Target, a putative gamma-glutamylcyclotransferase: MIKLFTYGSLQHDDVQENLFGRVLHGTPERIIGYELKRIQIEEEFGIVHYPVIVETENPADFIDGMVYNVTEKELHQADLYEGMHYKRVEVHLNSNQKAWAYSAADLTHF

Starting design, a 71-residue minibinder: SKEKEKLIEQLTRKTVEYQTLLPAFLIKKKEVEEEEDEEEKEELEEEERYLQAKVIKAAFIIKELIKKIAQ

Predicted starting complex, target first:
Amino acid sequence: MIKLFTYGSLQHDDVQENLFGRVLHGTPERIIGYELKRIQIEEEFGIVHYPVIVETENPADFIDGMVYNVTEKELHQADLYEGMHYKRVEVHLNSNQKAWAYSAADLTHF
Amino acid sequence: SKEKEKLIEQLTRKTVEYQTLLPAFLIKKKEVEEEEDEEEKEELEEEERYLQAKVIKAAFIIKELIKKIAQ
């Protein structure tokens, strides 16, 4: 089982149902030393703004989100859903467990 | 308002994206169903998964934009 920390649209039941074929059971969690930013990305049909987490190294900064247990296939589908502007990074949860999360693939877009 | 005008423009552009992605996904899905060579089928299936994910994301963004405009 793979732990995935989410802070964006992957938390929504309708997205999960469409993407994974099921609604996932989530546990509330927090990651420390991150802040939420928005990136501006030019896509084929216009500019879109996406939420991303950025490491700050300040323990007063945190992001609240949800952790899900996913299969390898589901994680791959999540990678495709988040797309080329996100990369998976390993984060430490406030519960002292590790999980994957999506961060900006290229910080120069800020 | 100017904020609503920006949201409507974003909705229009994302709707065009969705209208392009959905047929491409459906075509790819049919190509997967018709392919008999396992190696070629695996490549088509990955392309199908990619298009499916993009369709789902575009649909979600459209729904969220509609909610923001209605507020």

The site had two parts. The binder's first helix lay against the target's strand residue Glu43 and loop residue Phe45. Its second helix covered a mostly helical target surface that included Ser9, His12, Asp14, Val15, Asn18, Leu19, His76, Leu80 and Tyr81. All structures and binding effects described here were computed, not measured.

## Trial 1: R49Q

Arg49, on the binder's second helix, only grazed the target's His76, Gln77 and Leu80. With R49Q, the complex was predicted to be about as stable as before, and the starting design remained the running best. Glutamine still brushed His76 and Leu80. A salt bridge from binder Lys57 to target Glu82 disappeared at no evident cost.

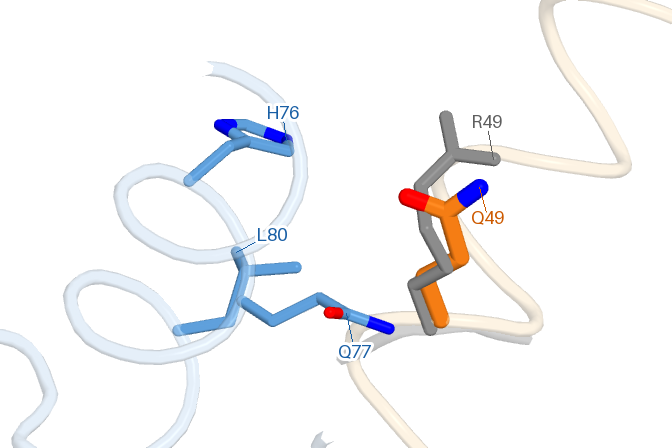
R49Q, with the old side chain in gray, the new one in orange, and target His76, Gln77 and Leu80 in blue. These views use one predicted model apiece and draw its polar contacts as dashes; the text goes by what most predictions agree on, which may be fewer bonds.

## Trial 2: V16S

Val16, on the binder's first helix, rested against target Phe45. In the V16S variant, modelled binding was about as strong as in the running best, and the mutation was not kept. Serine made no lasting contact, which suggests that the valine had contributed little.

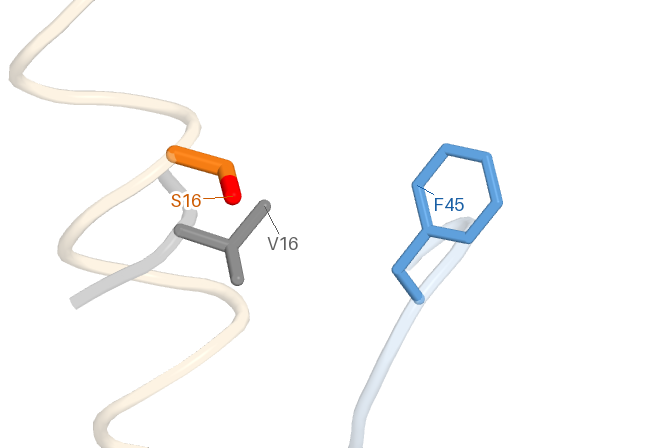
V16S beside target Phe45.

## Trial 3: E46S

Glu46, on the binder's second helix, lay against target His76 and hydrogen-bonded to it. Given E46S, binding was expected to diminish, so glutamate stayed. Serine held no steady contact with the target, probably because it was too short to reach the histidine.

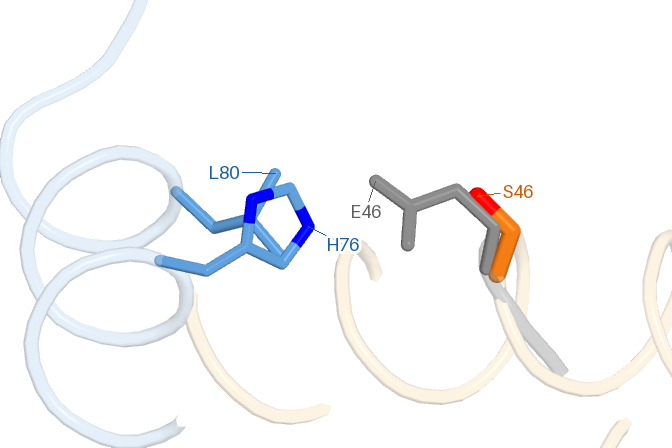
E46S with target His76 and Leu80.

## Trial 4: R13Y

Arg13, on the binder's first helix, also leaned on target Phe45. The predicted grip of the R13Y variant neither tightened nor loosened appreciably, and arginine was retained. Tyrosine met the same phenylalanine, so an aromatic ring apparently offered no advantage over the long arginine side chain.

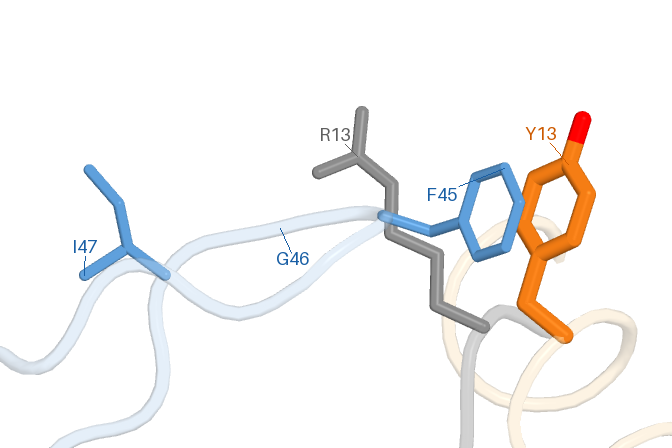
R13Y with target Phe45, Gly46 and Ile47.

## Trial 5: I56W

Ile56, on the binder's second helix, nestled among the target's Asn18, Leu19 and Tyr81. In the computed complex, the I56W variant bound far less favorably than the running best and was dropped. It could not be placed reliably on the target, so its contacts were unknown. The bulky indole plausibly needed more room than this spot offered.

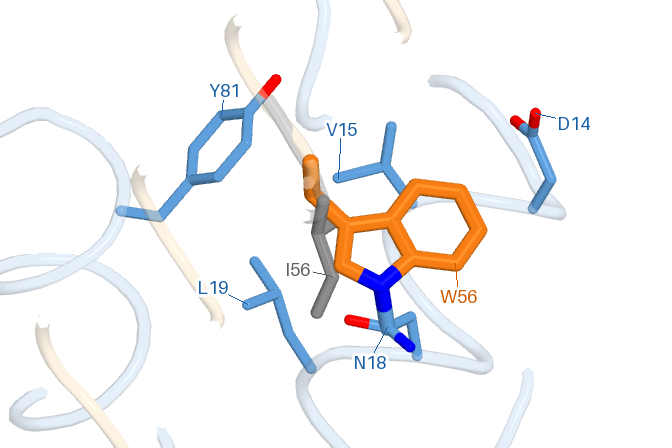
I56W with target Asp14, Val15, Asn18, Leu19 and Tyr81.

## Trial 6: I56L

I56L exchanged the same isoleucine, facing target Asn18, Leu19 and Tyr81, for its isomer. The prediction was that binding would be severely compromised, and the mutation was set aside. Again no dependable complex emerged. Leucine is similarly hydrophobic but branches farther from the backbone, which may have put bulk where space was tight.

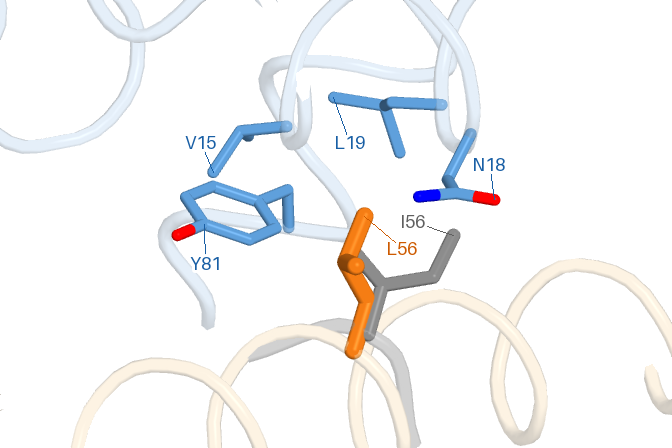
I56L with target Val15, Asn18, Leu19 and Tyr81.

## Trial 7: Q52T

Gln52, on the binder's second helix, made only glancing contact with target Asn18 and Gln77. Once the binder acquired Q52T, the computed stability of the complex was essentially unchanged, and glutamine stayed. Threonine just skimmed Gln77, consistent with a peripheral role for this position at that stage.

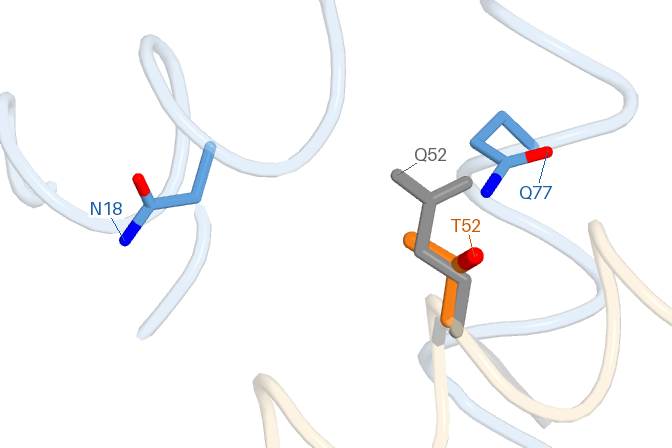
Q52T near target Asn18 and Gln77.

## Trial 8: F60I

Phe60, on the binder's second helix, pressed against the target's Ser9, His12 and Val15. In the F60I variant, predicted binding was far weaker than in the running best, so phenylalanine was kept. No trustworthy bound arrangement was found. A smaller, branched side chain probably could not replace the broad, flat face of the ring.

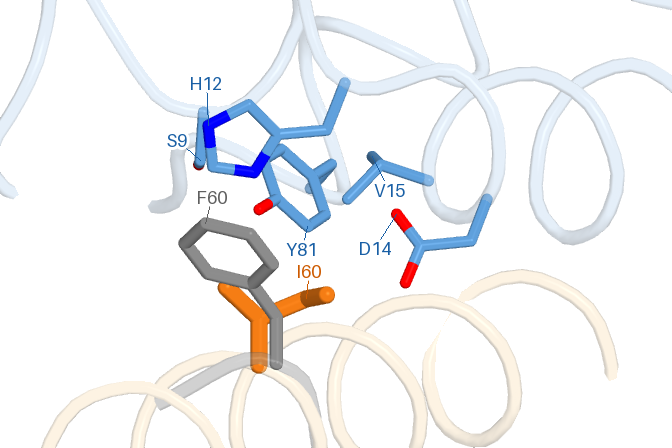
F60I with target Ser9, His12, Asp14, Val15 and Tyr81.

## Trial 9: E46D

E46D shortened binder Glu46, the hydrogen-bond partner of target His76, by one carbon while preserving its charge. Given this mutation, the model expected diminished binding, and the running best stood. Like serine, aspartate formed no persistent contact. Negative charge alone therefore seemed insufficient without the reach of glutamate.

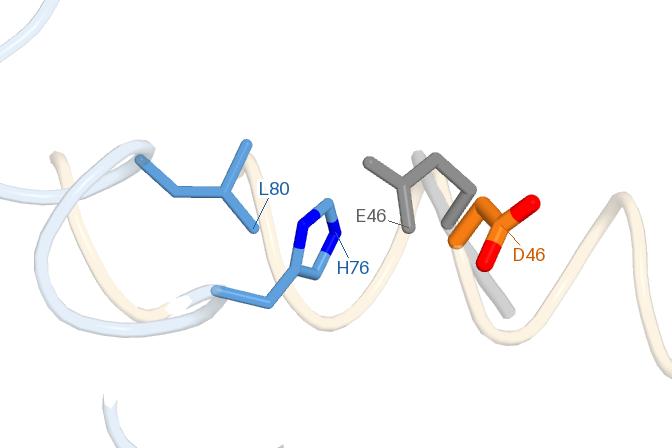
E46D with target His76 and Leu80.

## Trial 10: K14R

Lys14, on the binder's first helix, formed a salt bridge with target Glu43. The modelled grip of the K14R variant tightened, and it became the running best. Arginine kept that bridge, while the one between binder Lys57 and target Glu82 was lost. The contacts did not clearly explain the gain, though a flat guanidinium group can pair with a carboxylate more extensively than an amine can.

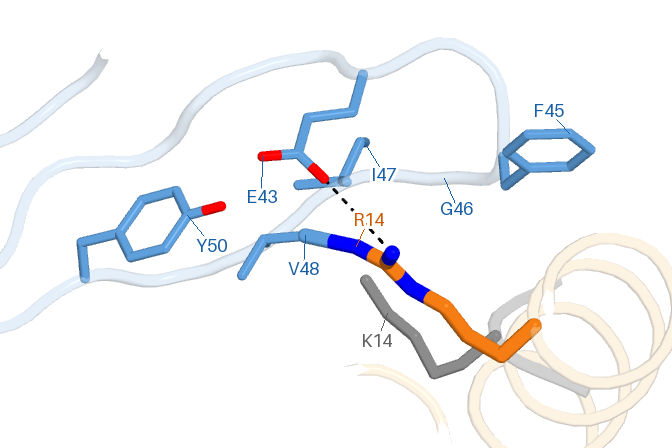
K14R with target Glu43, Phe45, Gly46, Ile47, Val48 and Tyr50.

## Trial 11: I56A

In the design carrying K14R, I56A trimmed the isoleucine touching target Asn18, Leu19 and Tyr81 to a methyl group. In the modelled complex, this variant bound more favorably than the running best and replaced it. Alanine still met the same target residues. Elsewhere, binder Arg14 gained contact with target Phe45, binder Glu17 no longer sat close to the like charge of target Glu43, and binder Lys57 lost hydrogen bonds to the backbone of target Tyr81 and Glu82. The smaller residue may have let the binder settle more comfortably, a reading that also fits tryptophan and leucine.

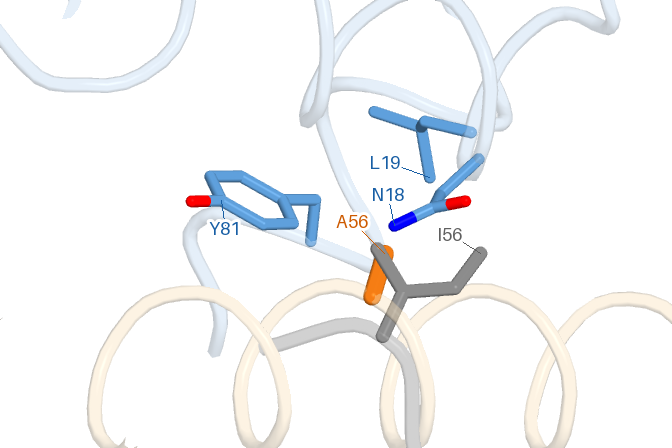
I56A with target Asn18, Leu19 and Tyr81.

## Trial 12: R14K

Binder Arg14 now both paired with target Glu43 and lay against target Phe45. Restoring lysine through R14K, with Ala56 in place, was predicted to compromise binding, so arginine stayed. Lysine found no stable partner, and binder Glu17 also lost touch with Phe45. Arginine had thus been favored in both backgrounds, perhaps because its planar end suited a carboxylate next to an aromatic ring.

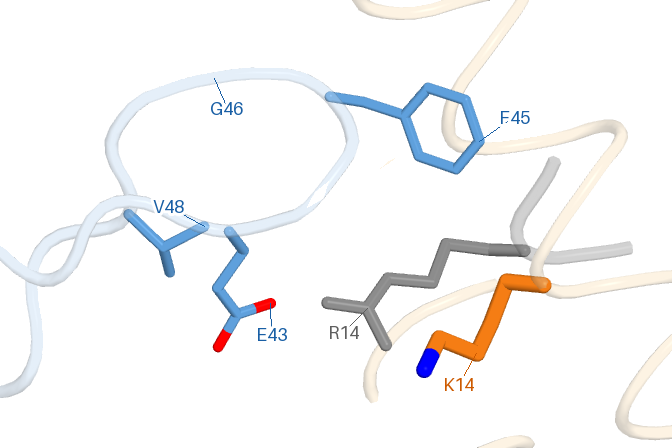
R14K with target Glu43, Phe45, Gly46 and Val48.

## Trial 13: E17R

Glu17, on the binder's first helix, sat against target Phe45. With E17R, the complex was computed to be far less stable, and the mutation was rejected. Yet arginine kept that contact and added a salt bridge to target Glu44, while binder Lys57 regained its hydrogen bond to the backbone of target Tyr81. These contacts did not account for the loss.

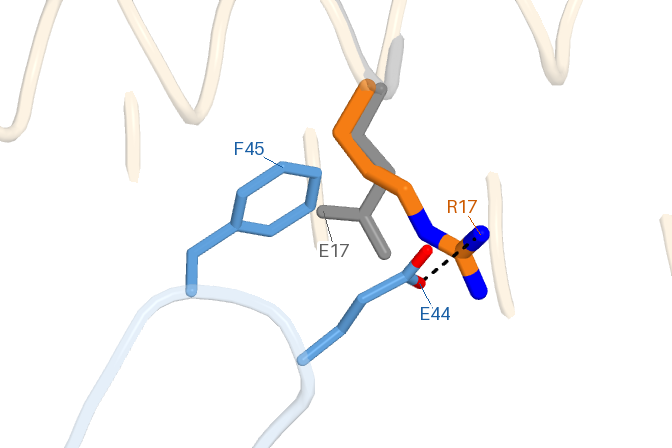
E17R with target Glu44 and Phe45.

## Trial 14: E17K

E17K put a different positive residue in place of binder Glu17, beside target Phe45. In this variant, predicted binding was about as strong as in the running best, which was retained. Lysine stayed against Phe45, and binder Gln52 and Lys57 gained hydrogen bonds to the backbone of target Leu19 and Tyr81, respectively. The penalty for arginine therefore seemed specific to that side chain and not simply a result of reversing the charge.

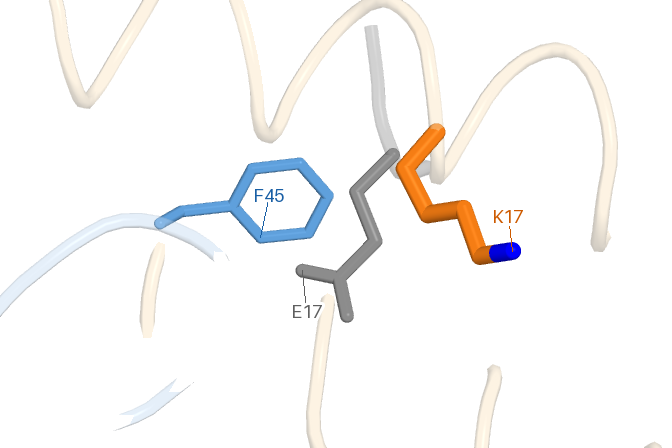
E17K beside target Phe45.

## Trial 15: F60T

F60T replaced the binder ring that covered target Ser9, His12 and Val15 with a small polar side chain. Binding was expected to be greatly diminished, and phenylalanine again stayed. The variant's position on the target was uncertain. Since isoleucine had fared similarly, loss of the ring was a likelier cause than added polarity.

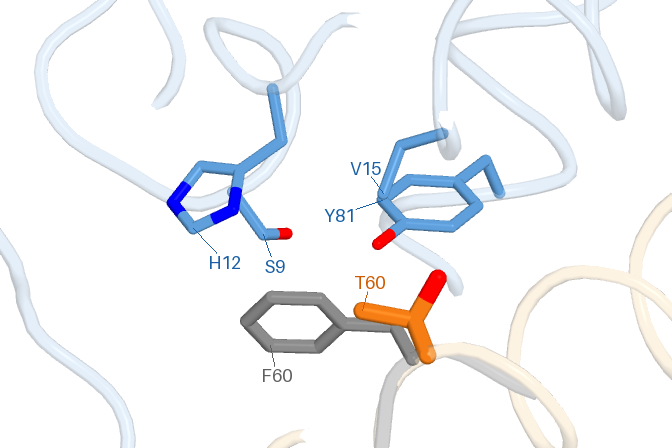
F60T laid onto the earlier design's pose, with target Ser9, His12, Val15 and Tyr81.

## Trial 16: R14E

R14E reversed the charge of binder Arg14, which engaged target Glu43 and Phe45. The variant's predicted grip loosened sharply, and it was discarded. No reliable structure of the complex was available to inspect, but trading a salt bridge for repulsion from Glu43 was the probable cause.

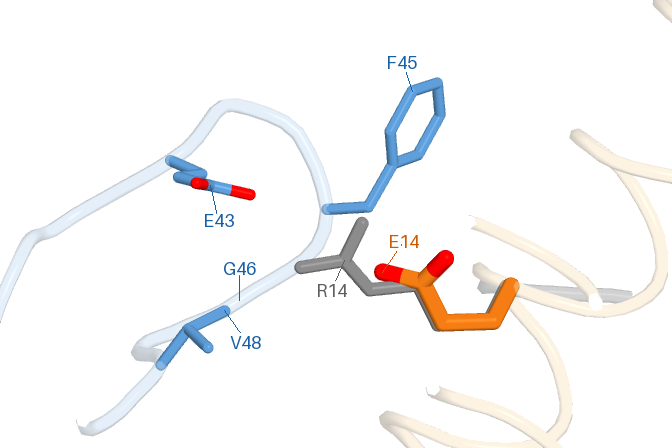
R14E laid onto the earlier design's pose, with target Glu43, Phe45, Gly46 and Val48.

## Trial 17: R49A

In the running best, binder Arg49 rested on target Gln77. The R49A variant was computed to bind more favorably, and the mutation was carried forward. Alanine only brushed target Gln77 and Leu80, while binder Gln52 gained a hydrogen bond to the backbone of target Leu19. Removing a long side chain may have eased the helix's fit in a way that glutamine, tried in an earlier background, had not. The new hydrogen bond was not a sufficient explanation, since it had also appeared with E17K without a net gain.

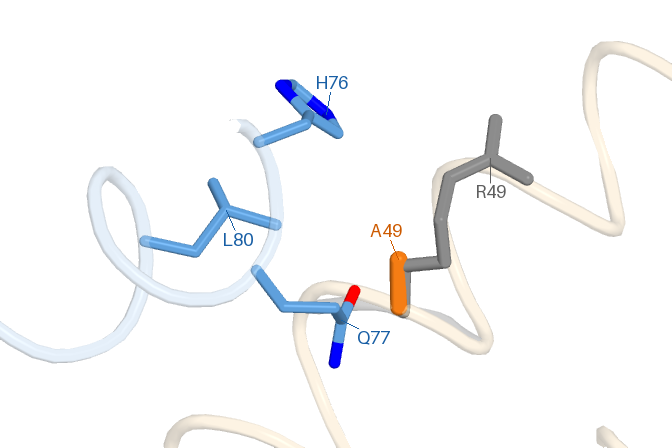
R49A with target His76, Gln77 and Leu80.

## The resulting design and the target's preferences

The best design overall combined K14R, R49A and I56A, and was predicted to bind far better than the start, with a confidently modelled interface.

Its sequence: SKEKEKLIEQLTRRTVEYQTLLPAFLIKKKEVEEEEDEEEKEELEEEEAYLQAKVAKAAFIIKELIKKIAQ

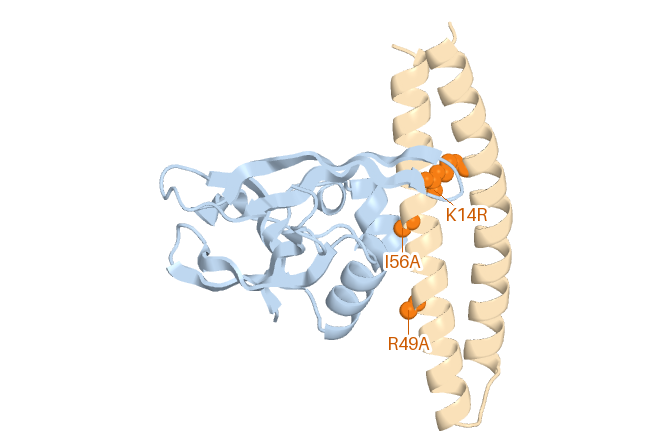
The whole final complex, with the target in pale blue, the binder in pale orange, and the side chains changed by K14R, R49A and I56A as orange spheres.

On the binder's first helix, the predictions favored arginine at position 14, engaging target Glu43 and Phe45. Lysine there was worse and glutamate far worse. The neighboring binder positions were more forgiving, accepting tyrosine at 13, serine at 16 and lysine at 17, although arginine at 17 was strongly disfavored despite its extra salt bridge.

On the second helix, the predictions favored phenylalanine at 60 against target Ser9, His12 and Val15, and a full-length glutamate at 46 to reach target His76. They preferred a small side chain, alanine, both at 49 and at 56, the latter facing target Asn18, Leu19 and Tyr81. They argued against leucine or tryptophan at 56, small branched residues at 60, and shortening the side chain at 46.

The final model also placed binder Gln10 against target Gly46, binder Ala53 and Lys57 against target Tyr81, and binder Lys63 in a salt bridge with target Asp14. None of these was mutated, so their preferences remained untested. Binder Gln52 ended up hydrogen-bonded to the backbone of target Asn18 and Leu19, so its earlier tolerance of threonine may no longer apply.